# Changing a minibinder against a bacterial tRNA methyltransferase

The binder covered a surface of strands, loops and short stretches of helix on a bacterial tRNA (cytidine(34)-2'-O)-methyltransferase, where hydrophobic side chains lay beside charged ones. Every structure here, and every gain, loss or tie in binding, was computed rather than measured.

Target sequence: MVKINIVLYEPEIPQNTGNIARLCACTGASLYLVGKLGFALTDKYTKRAGMDYWESVDLHKVNSMDDLYSQFPDGRFFYLTTKSKKKYTDIKFLDGDFIVFGPESRGLPQEYVTQENAITIPMVEGQRSLNLSNSVAIVAYEIIRQLNL

Starting binder, 68 residues: SIFSIEELKEILRRLEAIKKILDEWLREIGNNPKLKKLKRAIIFAIMFIEGIEYETEKALKKKEAEEQ

A model of the two together, with the target as the first chain:
Amino acid sequence: MVKINIVLYEPEIPQNTGNIARLCACTGASLYLVGKLGFALTDKYTKRAGMDYWESVDLHKVNSMDDLYSQFPDGRFFYLTTKSKKKYTDIKFLDGDFIVFGPESRGLPQEYVTQENAITIPMVEGQRSLNLSNSVAIVAYEIIRQLNL
Amino acid sequence: SIFSIEELKEILRRLEAIKKILDEWLREIGNNPKLKKLKRAIIFAIMFIEGIEYETEKALKKKEAEEQ
Repeated sequence: MVKINIVLYEPEIPQNTGNIARLCACTGASLYLVGKLGFALTDKYTKRAGMDYWESVDLHKVNSMDDLYSQFPDGRFFYLTTKSKKKYTDIKFLDGDFIVFGPESRGLPQEYVTQENAITIPMVEGQRSLNLSNSVAIVAYEIIRQLNL
Repeated sequence: SIFSIEELKEILRRLEAIKKILDEWLREIGNNPKLKKLKRAIIFAIMFIEGIEYETEKALKKKEAEEQ
């Protein structure tokens, strides 16, 4: 079975996390929440964030990227950043690859990002970033396209 | 906030201790299919604790700014 692993590092906006959980439920992708959430969960937000779908999501909570690497020492990790020239379409994705997305308002944990593992979604000049849930959907469905899922 | 700076720091320390225990349980549960509902409940408990930490950290930063 082919597995897509979506990693949200310290996500900050519950609506984005909820939308991504729904995407993972629909695609069968596993969802890893790494580090501290940047938002407070409430009963109101659990419903608004689409938390109803979380029962069907293969959900994981991990304290740090170091812990995640320890669980998957042979795993491949790609980091979504605006600062790479390597397009996400340039990667030949494999079963079980991890795609890491940073917090909405901050950069990724740079100690883990290298020239080899950094990828980008192209945007027109002058734009800052895509919405987190849109970025996840774009890359997840490219992986699906490549692996004929 | 009715809590002092030191009380807010102590609240954060205690919350982290609880999360450590919950994380240890998650490691023990792993991917055991019979414990899937328990695993999810523990994950949500950790997420709610992080919400309390988020609000506590905001209160701490505000109080530190007031006392500088």

The binder's second helix made most of the contacts, from target E55 across a hydrophobic patch around L37, L41 and W54 to the lysines K36 and K61. Each mutant was built on and compared with the reference, the best design so far, beginning with this one.

## N31A, K39E and Y54N

Predicted affinity after N31A, K39E and Y54N stood far below that of the reference, which was kept. Binder K39 had hydrogen-bonded to target H60, N31 had grazed that histidine, and Y54 had rested on target G38. Glycine leaves backbone exposed for a ring to cover, which asparagine may do poorly, but the mutant gave no reliable pose to check.

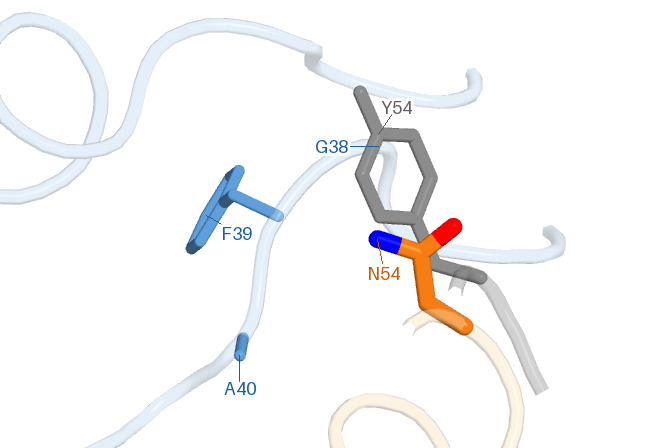
Binder Y54N near target G38, F39 and A40, with the old side chain gray, the new one orange and target residues blue. In every panel, a dashed line is a polar contact in that particular model; a bond that most other predictions lack is treated as absent in the text.

## N31T, F44W and G51E

What N31T, F44W and G51E did was reduce predicted binding, and they were dropped. Binder F44 had packed on target M51 and W54, while G51 lay just within reach of target F39, A40 and L41. Larger side chains may have crowded these spots, though their placement was uncertain.

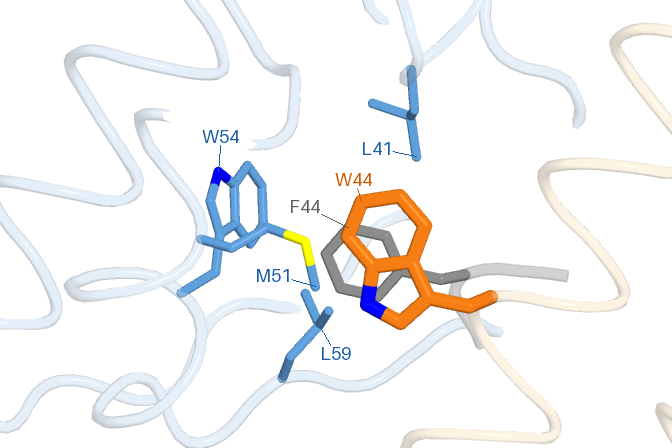
Binder F44W near target L41, M51, W54 and L59.

## L26M, R40Y and Y54Q

With L26M, R40Y and Y54Q installed, the binder was predicted to be inferior, so the reference stayed. Binder L26 had only brushed target K61. The other changes removed a positive charge beside target E55 and the ring over target G38. Either loss could matter, but no dependable complex emerged.

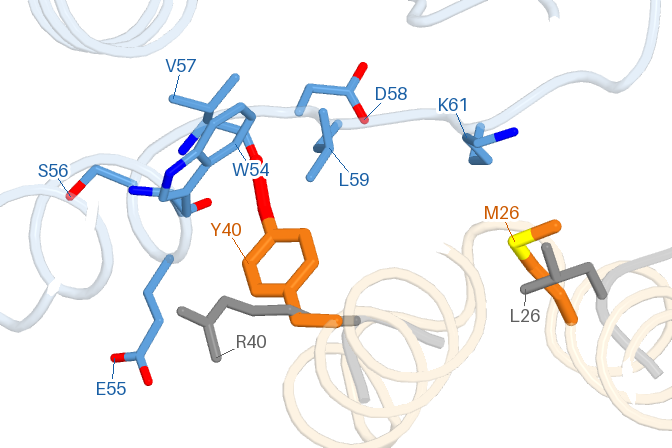
Binder R40Y and L26M near target W54, E55 and K61.

## E16D, K36F and R40A

Computed affinity after E16D, K36F and R40A fell far below the reference's, and the mutant was discarded without a settled pose. Binder E16 had formed a salt bridge with target K36, which the shorter aspartate might not reach. The other changes stripped two positive binder side chains from around the acidic target E55.

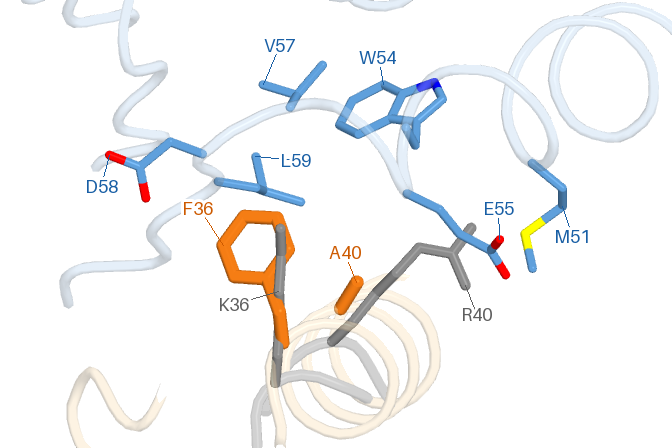
Binder R40A and K36F near target W54, E55 and V57.

## L26F, F44L and F48Y

L26F, F44L and F48Y sharply reduced predicted binding and were rejected. Binder F44 had lain against target M51 and W54, and F48 against target L41 and T42. Leucine offers less flat surface, and tyrosine's hydroxyl is costly to bury unpaired. Without a trustworthy structure, these remained possibilities, as did crowding at binder position 26.

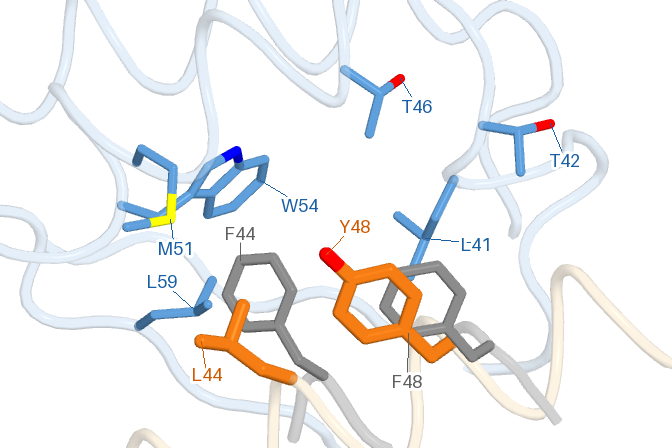
Binder F48Y and F44L near target L41, T42, M51 and W54.

## N31H, E53H and E55Q

Carrying N31H, E53H and E55Q, the binder was modelled as inferior, and the reference held. Binder N31 and E55 had been marginal to the interface, but E53 had packed and paired with target K36. Mostly neutral histidine would probably give up that salt bridge, although the mutant could not be placed reliably.

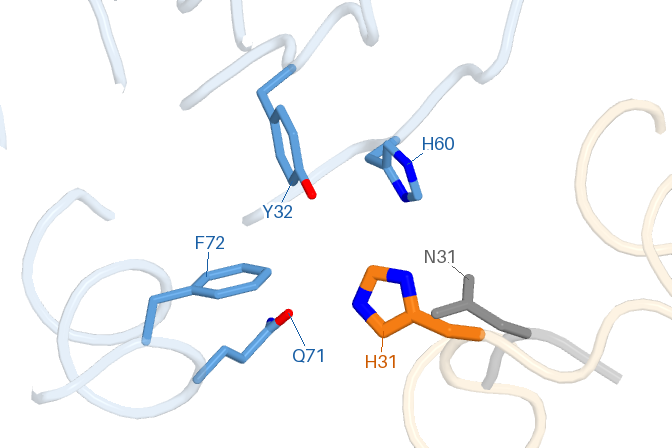
Binder N31H near target H60 and Q71.

## E16R and E57Q

Expected affinity after E16R and E57Q stood below that of the reference, so neither was kept. Both binder glutamates had formed salt bridges with target K36. Reversing one charge and neutralizing the other plausibly made that lysine less welcome, though the resulting geometry was unclear.

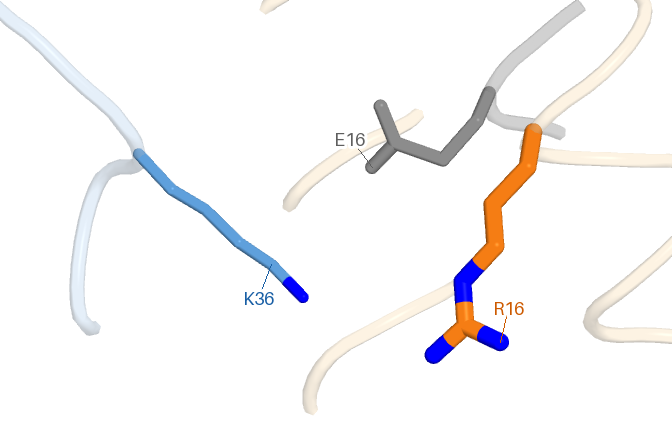
Binder E16R near target K36.

## I43A and F48Y

The effect of I43A and F48Y was a large loss of predicted binding, and both were set aside. Binder I43 had covered target L59, H60 and K61, a stretch of strand that alanine is probably too small to fill. No convincing pose emerged, and F48Y, beside target L41, could also have been responsible.

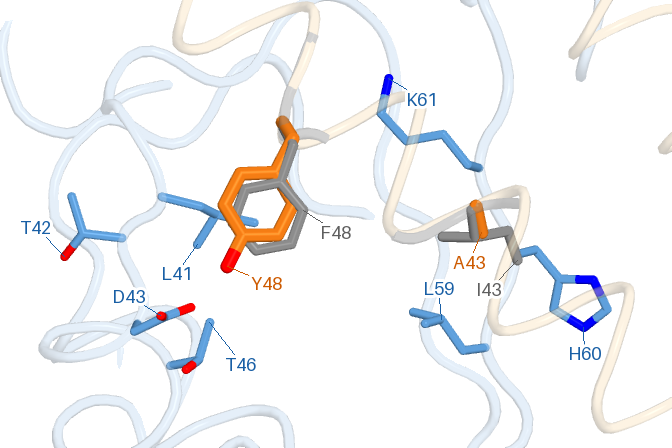
Binder F48Y and I43A, laid onto the earlier design's pose, near target L41, T42, L59, H60 and K61.

## K36P, R40A and Y54L

With K36P, R40A and Y54L in place, the binder was predicted to be weaker, leaving the reference unchanged. Proline may have disturbed the second helix, while the arginine against target E55 and the ring against target G38 were both gone. The binding mode was too uncertain to separate these effects.

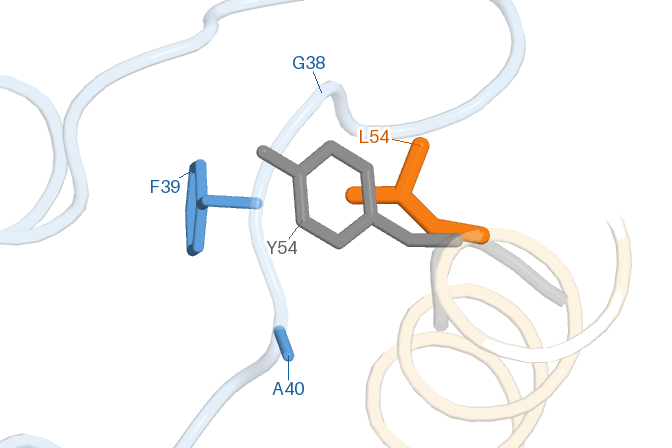
Binder Y54L near target G38, F39 and A40.

## K19Y, F44E and M47F

Modelled affinity after K19Y, F44E and M47F was below the reference's, and none was retained. Replacing binder K19 removed a like charge near target K36, but F44E put an acid where hydrophobic packing had been. Binder M47 had nestled among target L33, L37, L41, W54 and K61, where a rigid ring might fit badly. The new contacts could not be established.

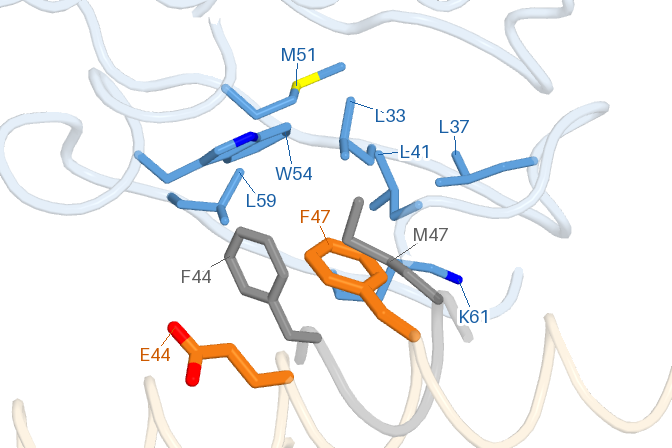
Binder M47F and F44E near target L33, L37, L41, M51 and W54.

## R40E and I43K

What R40E and I43K did was greatly reduce predicted binding, and they were abandoned. In the reference's arrangement, they would set an acid beside target E55 and a lysine beside target K61. Repulsion at either site was a reasonable inference, though the mutant had no well-defined pose.

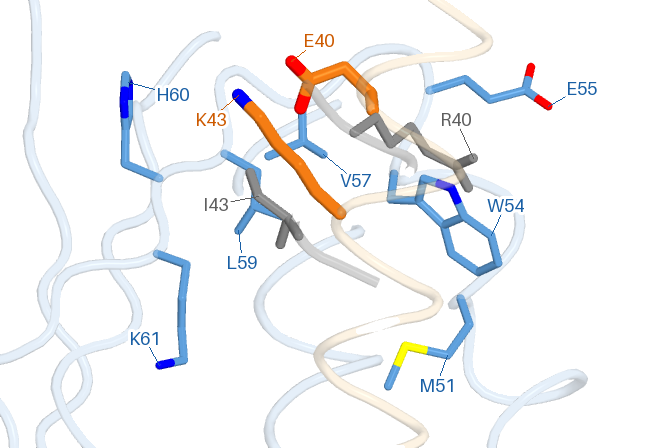
Binder I43K and R40E near target E55, L59, H60 and K61.

## M47L, F48I and E50D

With M47L, F48I and E50D installed, the binder was computed to be inferior and went no further. Binder E50 had touched target K36, hydrogen-bonded to the L37 backbone and formed a salt bridge with K61. Aspartate kept the charge with less reach, while branched side chains at binder 47 and 48 may have fitted poorly around target L41. No firm structure settled the cause.

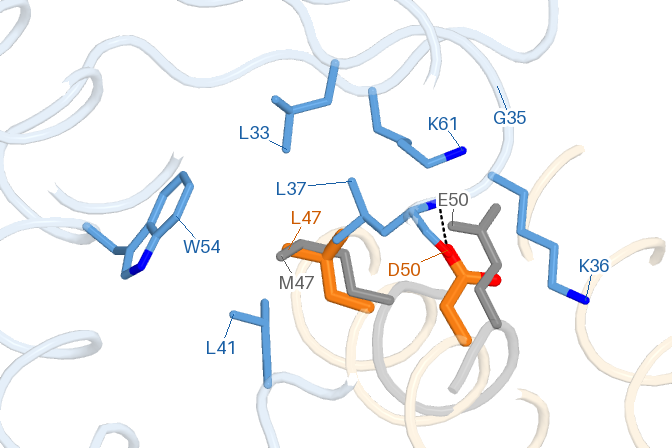
Binder M47L and E50D near target L33, K36, L37 and K61.

## L26A and I43F

Predicted affinity after L26A and I43F stood about level with that of the reference, which stayed. Binder F43 packed on target L59, H60 and K61 as isoleucine had, suggesting room for another large hydrophobic residue, while A26 no longer reached the target.

Elsewhere, binder R40 gained a hydrogen bond to the target E55 backbone, and F44 moved from target W54 to L59. Binder K39 lost target H60, M47 lost target L33, and D23 came near the like-charged target D67. These shifts may have cancelled out.

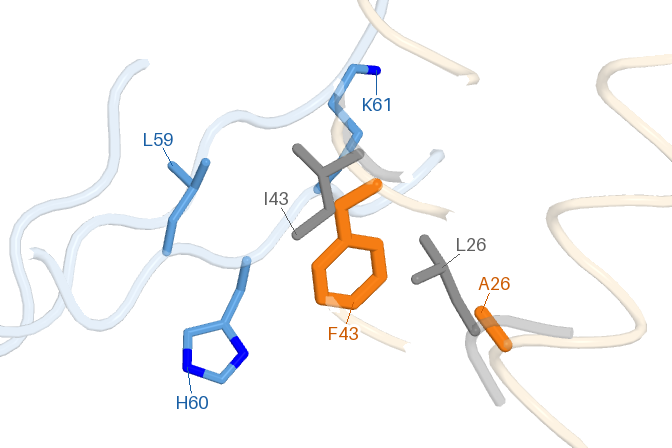
Binder I43F and L26A near target L59, H60 and K61.

## I43R, E53L and Y54R

I43R, E53L and Y54R cut predicted binding steeply and were not adopted. They replaced the hydrophobic cover on target L59 to K61, an acidic partner of target K36 and the ring on target G38. Added positive charge probably suited this lysine-bearing surface poorly, but no credible pose was found.

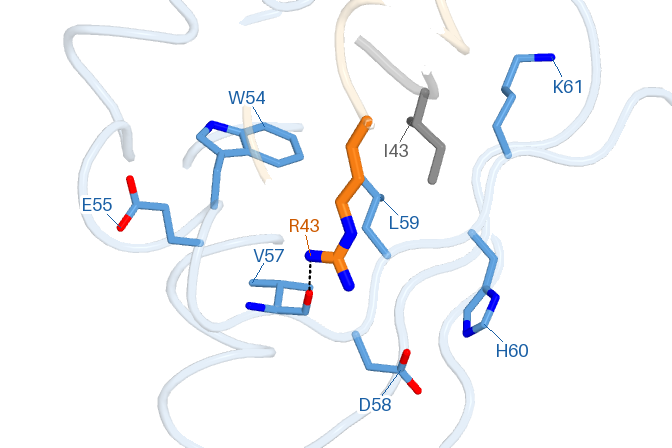
Binder I43R near target L59, H60 and K61.

## E16K, E53A and E57Q

Bearing E16K, E53A and E57Q, the binder was expected to be inferior, so the reference remained. Each change removed a salt-bridge partner of target K36. Although its placement was unresolved, this mutant echoed the earlier ones that withdrew acids from that lysine.

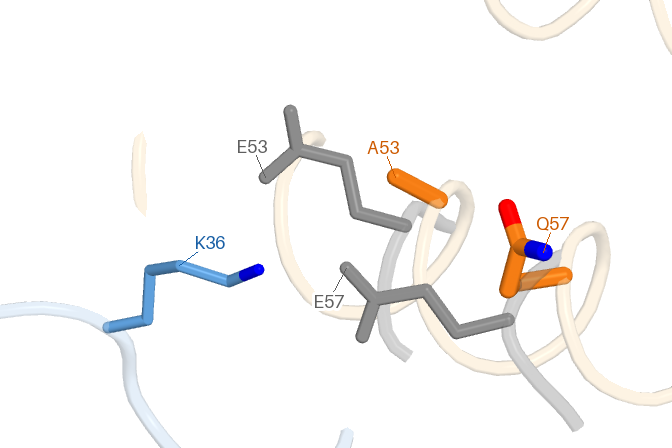
Binder E53A and E57Q near target K36.

## D23Y, I29L and E50D

Predicted affinity after D23Y, I29L and E50D stood far above that of the reference, and this mutant became the new reference. Binder D23 had hydrogen-bonded to target N63. Tyrosine instead packed along target K61, V62 and N63 and hydrogen-bonded to K61, using both its ring and its polarity.

Binder D50 preserved glutamate's contacts and added packing on target L37. Position 29 made no steady contact before or after, and binder K39 lost its bond to target H60. The tyrosine was a plausible source of the gain, since E50D had also appeared in a weaker-scoring mutant, but no change was tested alone.

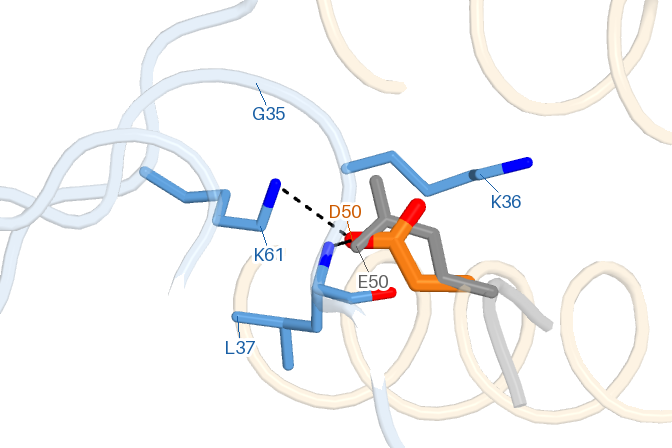
Binder E50D near target G35, K36, L37 and K61.

## R27Y and L38A

What R27Y and L38A did was boost predicted binding, and both joined the reference. Binder R27 had made no lasting contact, whereas Y27 packed on target D67 and hydrogen-bonded to it and to the N63 backbone. Binder L26 also settled against target K61. Position 38 stayed off the interface, so the tyrosine seemed the likelier cause, though an indirect effect of alanine remained possible.

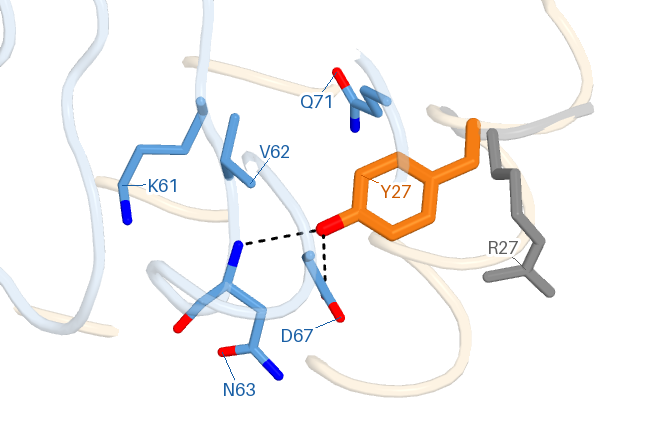
Binder R27Y near target K61, N63 and D67.

## R40F and E57P

With R40F and E57P installed, the binder was predicted to be inferior, and both were dropped. In the reference, binder R40 packed on target E55 and hydrogen-bonded to the backbone of target W54 and V57. Phenylalanine packed on target M51, W54 and E55 but could not supply those bonds. Proline, a poor helix residue, lost the salt bridge to target K36. The added packing, including binder E55 on target A40, apparently did not compensate.

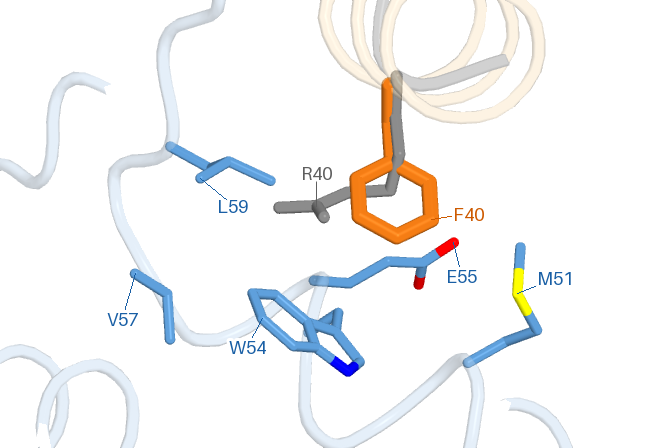
Binder R40F near target M51, W54, E55 and V57.

## What this target wanted

The best design carried D23Y, R27Y, I29L, L38A and E50D. It was predicted to bind far better than the start, through a confidently modelled interface.

Final binder: SIFSIEELKEILRRLEAIKKILYEWLYELGNNPKLKKAKRAIIFAIMFIDGIEYETEKALKKKEAEEQ

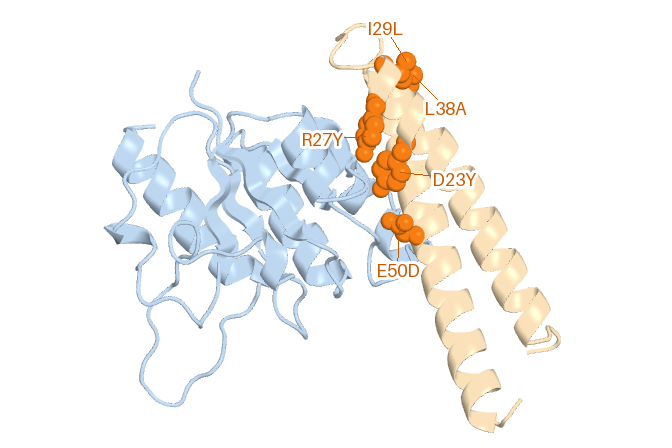
The whole final complex, with the target pale blue, the binder pale orange and side chains that differ from the start as orange spheres.

Because changes came in groups, the preferences at single positions were inferences. The predictions favored a hydrophobic center on the binder's second helix: isoleucine or phenylalanine at 43 over target L59 to K61, F44 on target W54, M47 among target L33, L37, L41 and W54, I46 on target K61 and F48 on target L41.

Around it, they favored binder R40 for bonding to target backbone, Y54 over target G38 and F39, and acids at 50, 53 and 57 facing target K61 and K36. On the first helix, they favored tyrosines at 23 and 27, which both packed and hydrogen-bonded around target K61 to D67.

The predictions argued against small or charged residues at binder 43, reshaping the rest of the hydrophobic center, replacing binder R40 or Y54, and removing acids or adding positive charge near target K36.